Side-chain requirements for a minibinder against a flatworm polysaccharide biosynthesis domain protein

A surface that mixes aromatic rings and methionines with charged groups poses a double problem: a binder must shield the nonpolar atoms from water while leaving the charges paired or solvated. The site considered here, on a polysaccharide biosynthesis domain-containing protein from Platyhelminthes, spreads such groups across helices, strands and loops. All structures and binding outcomes below come from computation, with no experimental measurement behind them.

Target sequence: MVDLCRSDYQNDTLLEMSWAMAAYDHAETHYNILCAVPDARILRLSAVDDRICKTFSETFPHLNVDCFTEDDIKSEEQKELWRSFCNEFDGVVEDYNRGTLLRLDSSGGYDEKNTCIVPRVQFLAIEIARNRRGLNNRIHQIKSEQ

Starting binder, 73 residues: SEKLKEILRPFGKVIIKYLYEQLKEFVEANKNPEERRRAIEEFQEFVNELREVVDDEELERMMQEFEEWAKEQ

Predicted structure:
């Protein structure tokens, strides 16, 4: 039973359930694009990709964007850093903190063991880096061999 | 019930883990005891509904972890 009239935590939970369908569509679209594009390095994910990429590199120089665990980004220290990072894009990136599906291992797809949820700008930071380093090109290659 | 089942089928564990994390952050940040209690009660109602539609050992463990955590709040 869902009550859409509340404006506190319950409303956030309800929005997250409706939100989950949108997140699934986004993930499916993202994966389909990676399957279709031979060179993901040319992809632009936002109007401010260069700014996101620069700030990300300065803040998280040690994060292995190729493959990481949830603990690598959701420890108390990392949550604080990511919260600060994401808040720099409030008013710059539309829906900057909307929950978004993110693959943990960039060589895989969106399956339940390879997926977590992060704010949208955190997704952008990691996937821009994956694109620019050529890591996402493997998805097109794998799909072409199937 | 069927709608909930459909939403959870592809990424149920991911969604539930995320919602539980959001609840914990809300409770930790919110100093109003009534709002904390209400949020926990609403999540418990969700967990009760979830148990009726899910037959998954890992999800059951996650729901039990929530319930143990809730007792400490």
């Amino acid at each position: 039973m869902v009550d859409l009239c509340r404006s506190d935590y319950q409303n956030d939970t309800l929005l997250e359930m409706s939100w989950a369908m949108a997140a699934y569509d986004h993930a499916e679209t993202h994966y389909n694009i990676l399957c279709a594009v031979p060179d993901a390095r040319i992809l632009r994910l936002s109007a401010v990709d260069d700014r996101i990429c620069k700030t990300f590199s300065e803040t998280f120089p040690h994060l292995n964007v190729d493959c990481f665990t949830e603990d690598d980004i959701k420890s108390e220290e990392q949550k604080e850093l990511w919260r600060s990072f994401c808040n720099e894009f409030d008013g710059v990136v539309e829906d900057y903190n909307r929950g978004t599906l993110l693959r943990l291992d960039s060589s895989g797809g969106y399956d339940e063991k390879n997926t977590c949820i992060v704010p949208r700008v955190q997704f952008l930071a990691i996937e821009i880096a994956r694109n620019r380093r050529g890591l996402n090109n493997r998805i097109h290659q794998i799909k072409s061999e199937q | 019930s069927e709608k909930l089942k459909e939403i959870l089928r592809p990424f149920g564990k991911v969604i539930i883990k995320y919602l539980y994390e959001q609840l914990k952050e809300f409770v930790e940040a919110n100093k109003n005891p009534e709002e904390r209690r209400r949020a926990i009660e609403e999540f418990q109602e969700f967990v009760n509904e979830l148990r009726e539609v899910v037959d998954d050992e890992e999800l059951e463990r996650m729901m039990q972890e929530f319930e143990e955590w809730a007792k400490e709040q």

The starting binder meets the target with helix 1. Each step edits the template, meaning the best design so far. Target residues are labelled as such, and all others belong to the binder.

Step 1 makes the edit F11R in helix 1, where the phenyl ring rests among target Y24, L101, Y110, D111, E112 and T115. The result is a large predicted loss, and the variant has no reliable placement on the target. Despite the nearby acids, this pocket probably needs a nonpolar ring and cannot repay the cost of burying a charge.

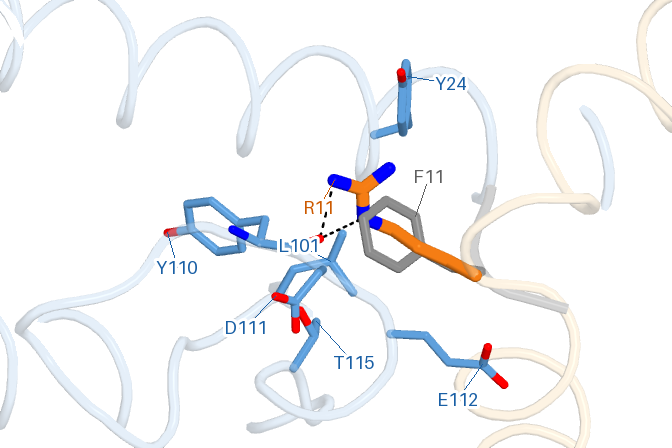
F11R among target Y24, L101, Y110 and E112, with the old side chain in gray, the new one in orange and target residues in blue. Dashes in these pictures mark polar contacts in a single prediction; only those that persist from model to model count as bonds in the text.

Step 2, Y18L, replaces a helix 1 tyrosine lying against target W19 and I117. The variant scores far below the template. No dependable complex emerges, which suggests that leucine, though hydrophobic, lacks the reach and flat face needed here.

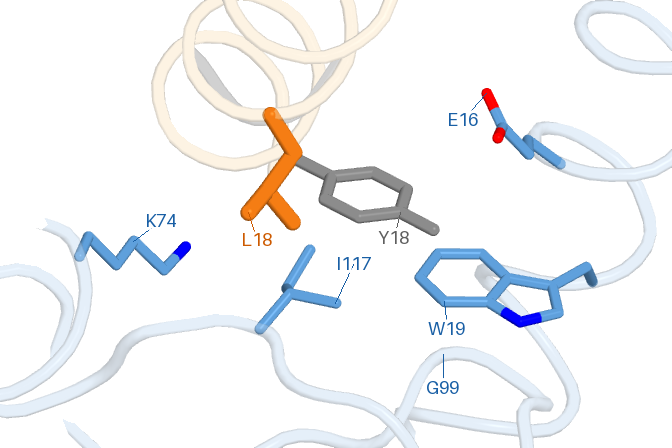
Y18L laid onto the template's pose, near target W19, G99 and I117.

Step 3 combines P10K+G12P+I15V+E42N. P10 touches target Y24, the G12 backbone hydrogen-bonds to target E112, and I15 meets target M17 and W19; E42, in helix 2, has no lasting contact. This design is expected to be a much weaker binder, and its position is uncertain. Proline lacks an amide hydrogen and strains helices, making G12P a plausible but unisolated cause.

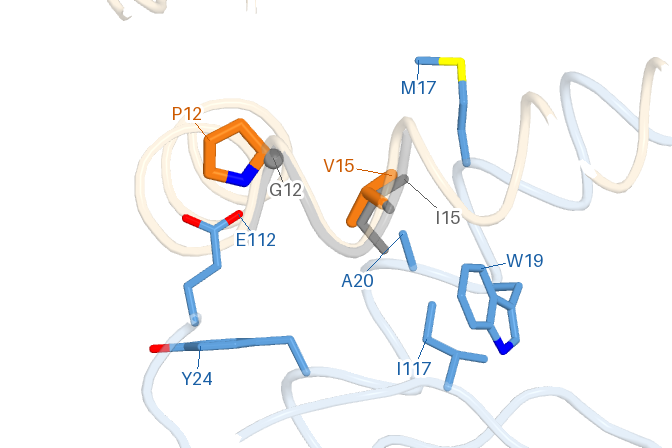
I15V and G12P, with target M17, W19 and E112.

Step 4 introduces L4I+L8Y+F11W+E21W along helix 1. L4 has no stable partner, L8 grazes target Y24, F11 occupies its pocket, and E21 pairs with target K74 while lying near the like charge of target E70. The set is predicted to be very harmful, leaving no trustworthy pose. Tryptophan may overfill the pocket, although the removed salt bridge or other added bulk could also matter.

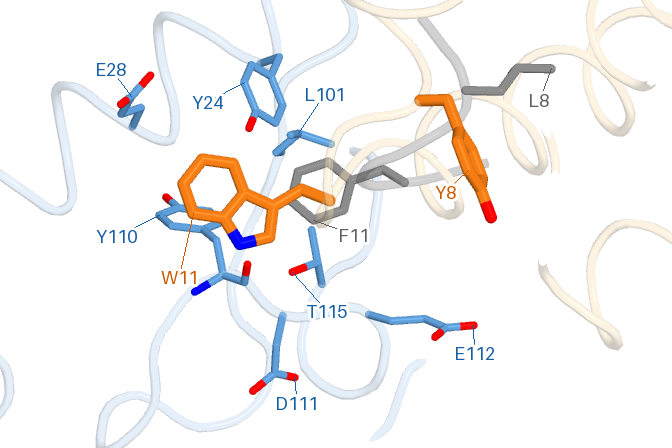
F11W and L8Y, with target Y24, E28, L101 and Y110.

Step 5 applies I7V+P10R early in helix 1. I7 lies against target M17 and M21 and has a backbone hydrogen bond to target Y24, which P10 also touches. The pair brings a large predicted gain and is carried forward. The binder shifts, placing V7 against target M21 and Y24. R10 lies along that tyrosine and hydrogen-bonds both to it and to the target Y110 backbone. K3 now reaches target M21 and Y24 and forms a salt bridge with target D25, while F11 leaves target D111. Arginine's long reach and valine's compactness may together seat the helix better, but their shares cannot be separated.

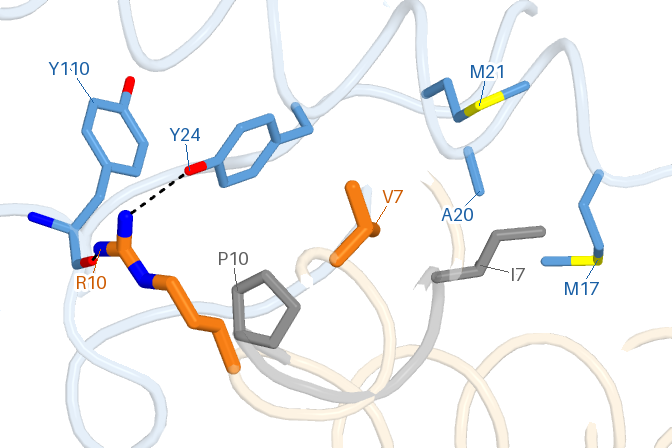
I7V and P10R, with target M17, M21, Y24 and Y110.

Step 6, L19A+E25K, alters two helix 1 residues: L19 contacts target W19, and E25 forms a salt bridge with target K79. A large predicted loss follows. In a shifted pose, A19 only brushes target Y9 and K25 has no regular partner. Removing nonpolar cover from the tryptophan and reversing a paired charge are both likely costs.

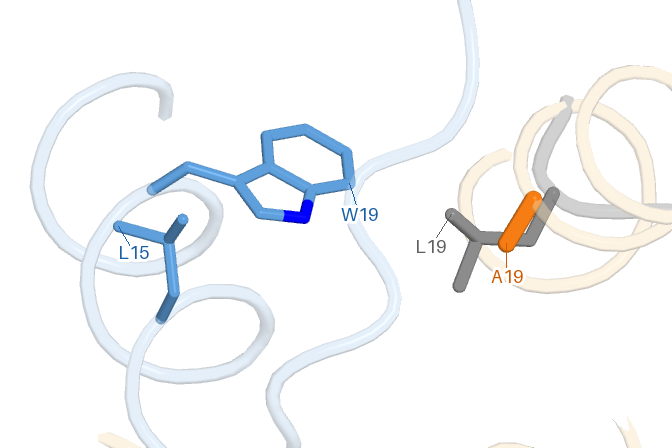
L19A, with target L15 and W19.

Step 7 makes V7F+R10G+K13Y+E42Q. V7 and R10 flank target Y24, K13 in helix 1 forms a salt bridge with target E112, and E42 skims target L14 and L15. The design scores far below the template. The binder moves, with F7 meeting target A20, Y24 and L101. G10 lacks arginine's hydrogen bonds, Y13 touches target E112 without pairing its charge, and Q42 lies clear. The missing polar links probably contribute.

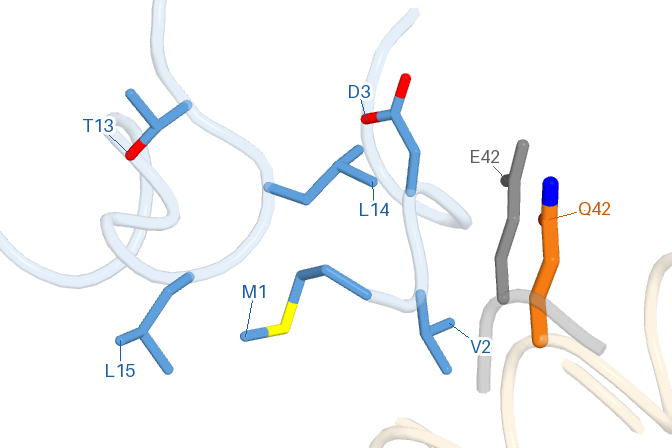
E42Q, with target M1, V2, L14 and L15.

Step 8 tries L4V+R10K+K13R+I15L. L4 now rests on target M17 and M21, R10 bonds to target Y24 and Y110, K13 to target E112, and I15 touches target W19. The variant is expected to be a far weaker binder. V4 and L15 keep their partners, but K10 retains only the hydrogen bond to target Y24. R13 keeps the salt bridge, yet the backbone bonds from positions 12 and 13 to target E112 vanish. Preserving charge and hydrophobicity apparently does not preserve the fit.

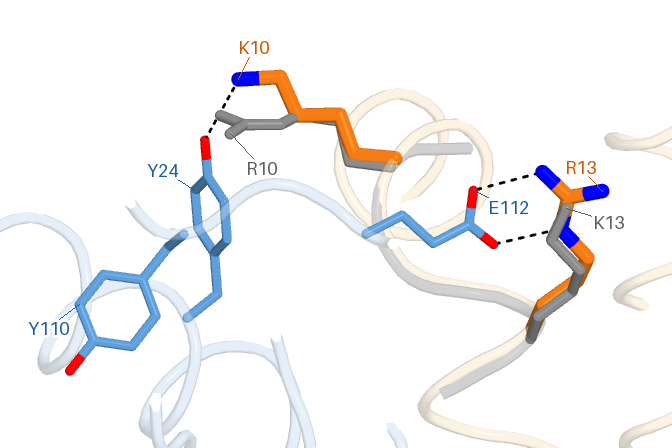
R10K and K13R, with target Y24, Y110 and E112.

Step 9, E49Y, changes a helix 2 glutamate that makes no persistent contact with the target. The edit is predicted to be helpful and joins the template. Y49 makes none either, so the contacts do not explain the result.

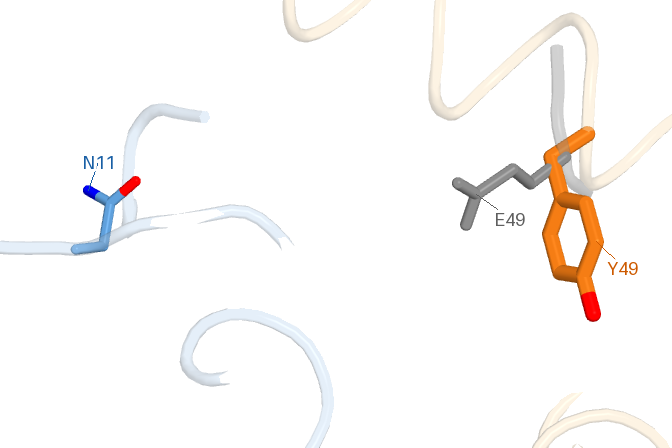
E49Y, with target N11.

Step 10 pairs F11L+K17N in helix 1. F11 fills the pocket around target L101, and K17 forms a salt bridge with target E70. The outcome is a predicted loss. L11 keeps target Y24 and E112 but gives up target L101, Y110 and T115, while N17 scarcely reaches target E70. An underfilled pocket, the lost charge pair or both could be responsible.

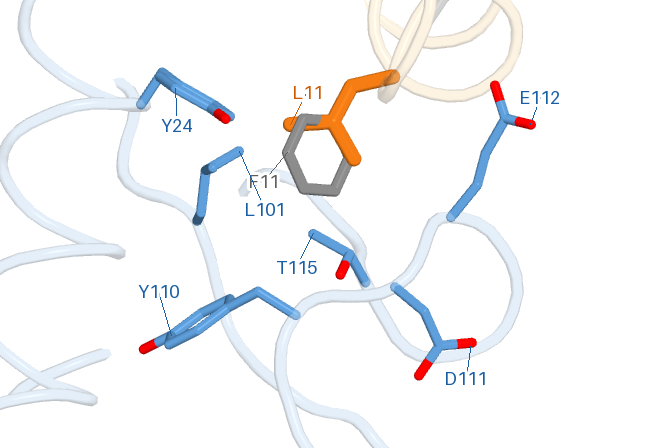
F11L, with target Y24, L101, Y110, E112 and T115.

Step 11 introduces Y18W+L23Y in helix 1, where Y18 sits against target W19 and I117 and L23 grazes target L4. Together they are predicted to be very harmful. W18 keeps both partners and adds target G99, Y23 remains peripheral, and E21 gains a salt bridge to target K79. These contacts do not account for the loss, though the larger rings may introduce strain.

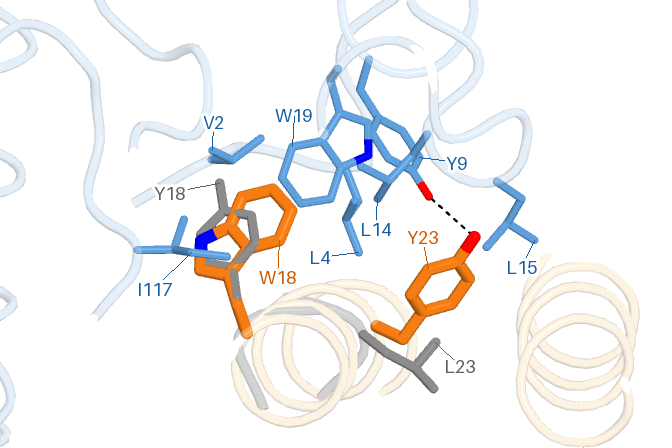
Y18W and L23Y, with target L4, W19 and I117.

Step 12 is the single edit V7L, at a valine now touching target A20, M21 and Y24. It scores below the template. Leucine has the same partners, but K3 no longer touches target Y24 and E6 loses a hydrogen bond to it. The longer side chain may nudge its neighbours away from that ring.

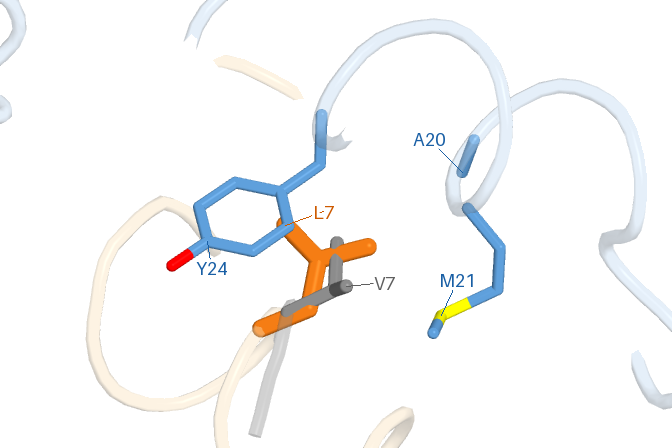
V7L, with target A20, M21 and Y24.

Step 13 combines L4W+K13Y+Y18I+L23K. L4 covers target M17 and M21, K13 pairs with target E112, Y18 meets target W19 and I117, and L23 lightly touches target L4. The predicted loss is large, and the binder cannot be placed with confidence. Removing the ring at position 18 echoes step 2, although any of the other edits may contribute.

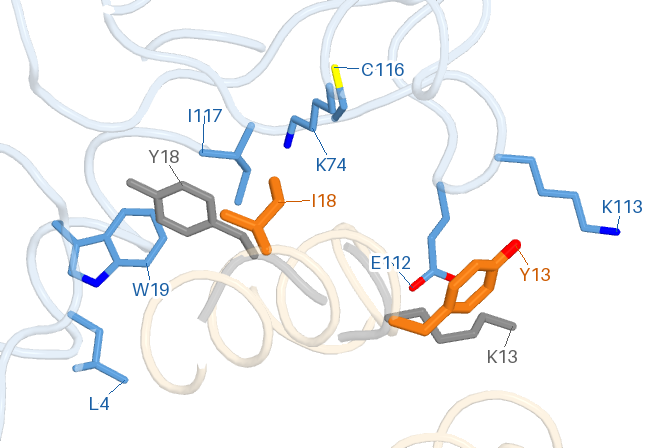
Y18I and K13Y laid onto the template's pose, near target W19, E112 and I117.

Step 14, V7L+F43R, changes the valine beside target M21 and Y24 along with a helix 2 phenylalanine that has no sustained target contact. The variant scores far below the template. L7 keeps its partners and R43 finds none, while the bonds from E6 to target Y24 and from G12 to target E112 disappear. Because V7L alone costs less, F43R appears to add harm, perhaps by putting a charge into the binder's own core.

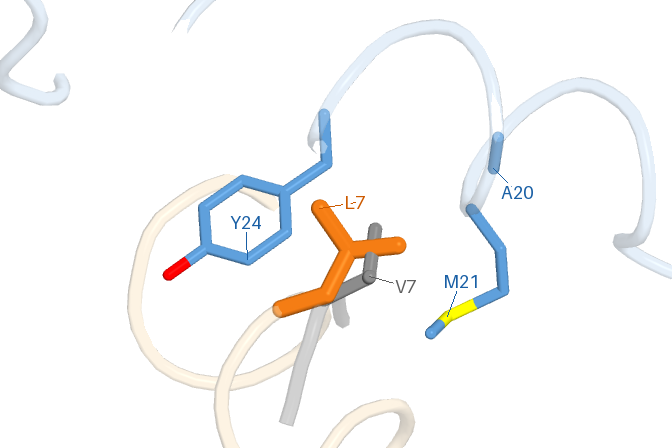
V7L in the double variant, with target A20, M21 and Y24.

Step 15 makes K13H+F43W. K13 holds target E112 through a backbone hydrogen bond and a salt bridge, while F43 lies off the interface. The design is expected to be a much weaker binder. H13 hydrogen-bonds to target E112 without the charge pair, and W43 stays clear. Y49 reaches target M17, but V7, R10 and F11 each surrender some packing. Histidine's largely neutral ring or crowding by tryptophan may be the cause.

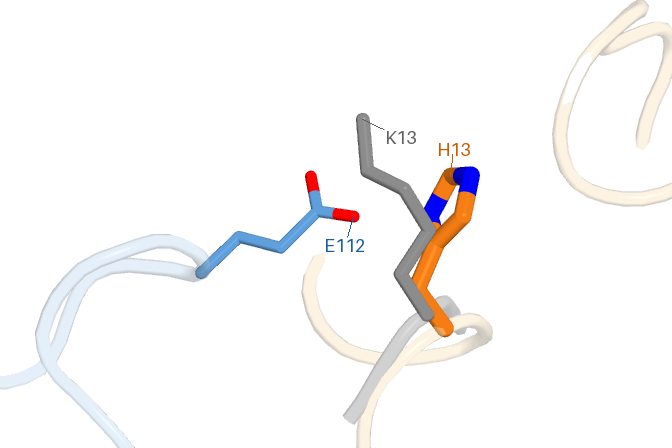
K13H, with target E112.

Step 16, Y18T, replaces the tyrosine beside target W19 and I117 with threonine. This gives a large predicted loss. T18 retains only target I117, and the binder shifts, separating V14 from target T115 and F46 from target M17. Taken with Y18L, this suggests that tyrosine's reach toward target W19 helps position the whole helix.

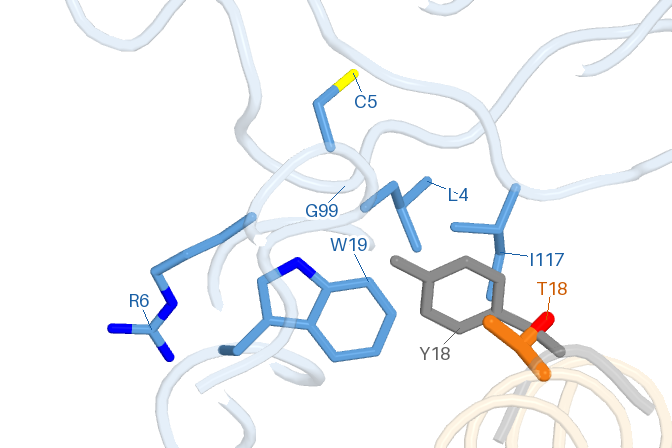
Y18T, with target W19, G99 and I117.

Step 17 applies I16F+K24Q+F43L+D55P. I16 and K24 sit in helix 1, F43 in helix 2 and D55 in a loop, all without regular target contact. The variant scores above the template and replaces it. The new residues also stay off the target, so contacts offer no explanation. Better internal packing or a stiffer loop is possible, but no single edit can be credited.

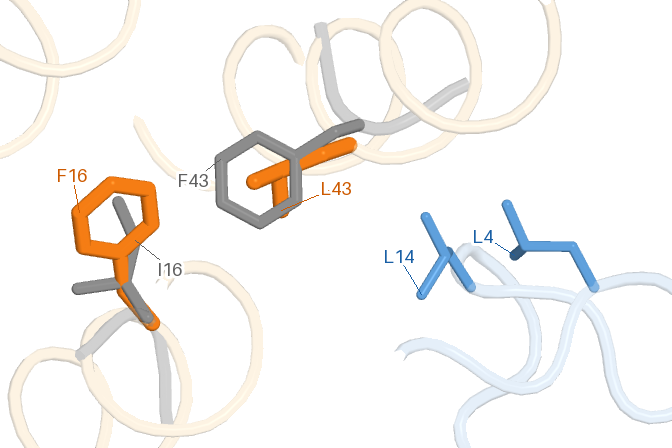
F43L and I16F, with target L4 and L14.

Step 18 introduces V7I+K13H+K17R+E42W. V7 touches target M21 and Y24, K13 holds target E112, K17 pairs with target E70, and E42 brushes target L4. The combination is predicted to be very harmful. I7 and R17 keep their partners, H13 hydrogen-bonds to target E112, and W42 spreads over target L4, E16 and M17. However, K3 and E6 release target Y24, and G12 loses its bond to target E112. The added packing seemingly fails to offset the disturbance along helix 1.

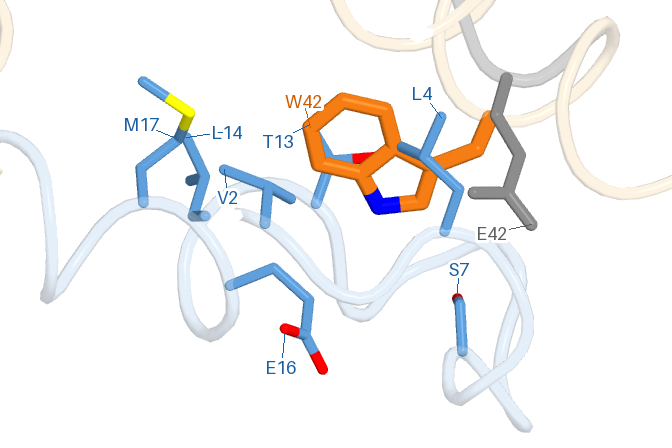
E42W, with target L4, E16 and M17.

The best design overall comes from step 17. It carries I7V+P10R+I16F+K24Q+F43L+E49Y+D55P, has a confidently modelled interface, and is expected to be a much stronger binder than the starting design.

Final sequence: SEKLKEVLRRFGKVIFKYLYEQLQEFVEANKNPEERRRAIEELQEFVNYLREVVPDEELERMMQEFEEWAKEQ

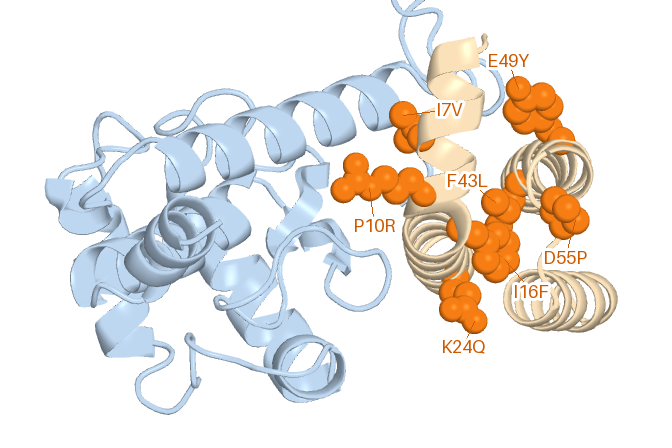
The final complex, with the target in pale blue, the binder in pale orange and side chains that differ from the start as orange spheres.

The predictions favor a binder whose first helix presents two well-fitted aromatic rings: phenylalanine at 11, among target Y24, L101, Y110, E112 and T115, and tyrosine at 18, against target W19 and I117. Nonpolar side chains complete this face, with V14 on the target strand from T115 to I117, and L4, I15, L19 and F46 covering the patch formed by target M17, W19 and M21. Around target Y24, they favor a compact valine at 7 together with arginine at 10, supported by K3 and E6. The preferred design also keeps G12 and K13 bonded through their backbones to target E112, and pairs K3, K17, E21 and E25 with target D25, E70, K74 and K79, respectively.

The clearest things to avoid, according to the single-edit predictions, are arginine at 11, smaller nonaromatic residues at 18 and leucine at 7. Combined edits argue less directly against tryptophan at 11 or 18, proline at 12, replacing K13, breaking the charge pairs, and placing charge or extra bulk at 43. Positions off the interface can yield predicted gains, whereas extra contacts from bulky residues do not by themselves make a better-scoring design.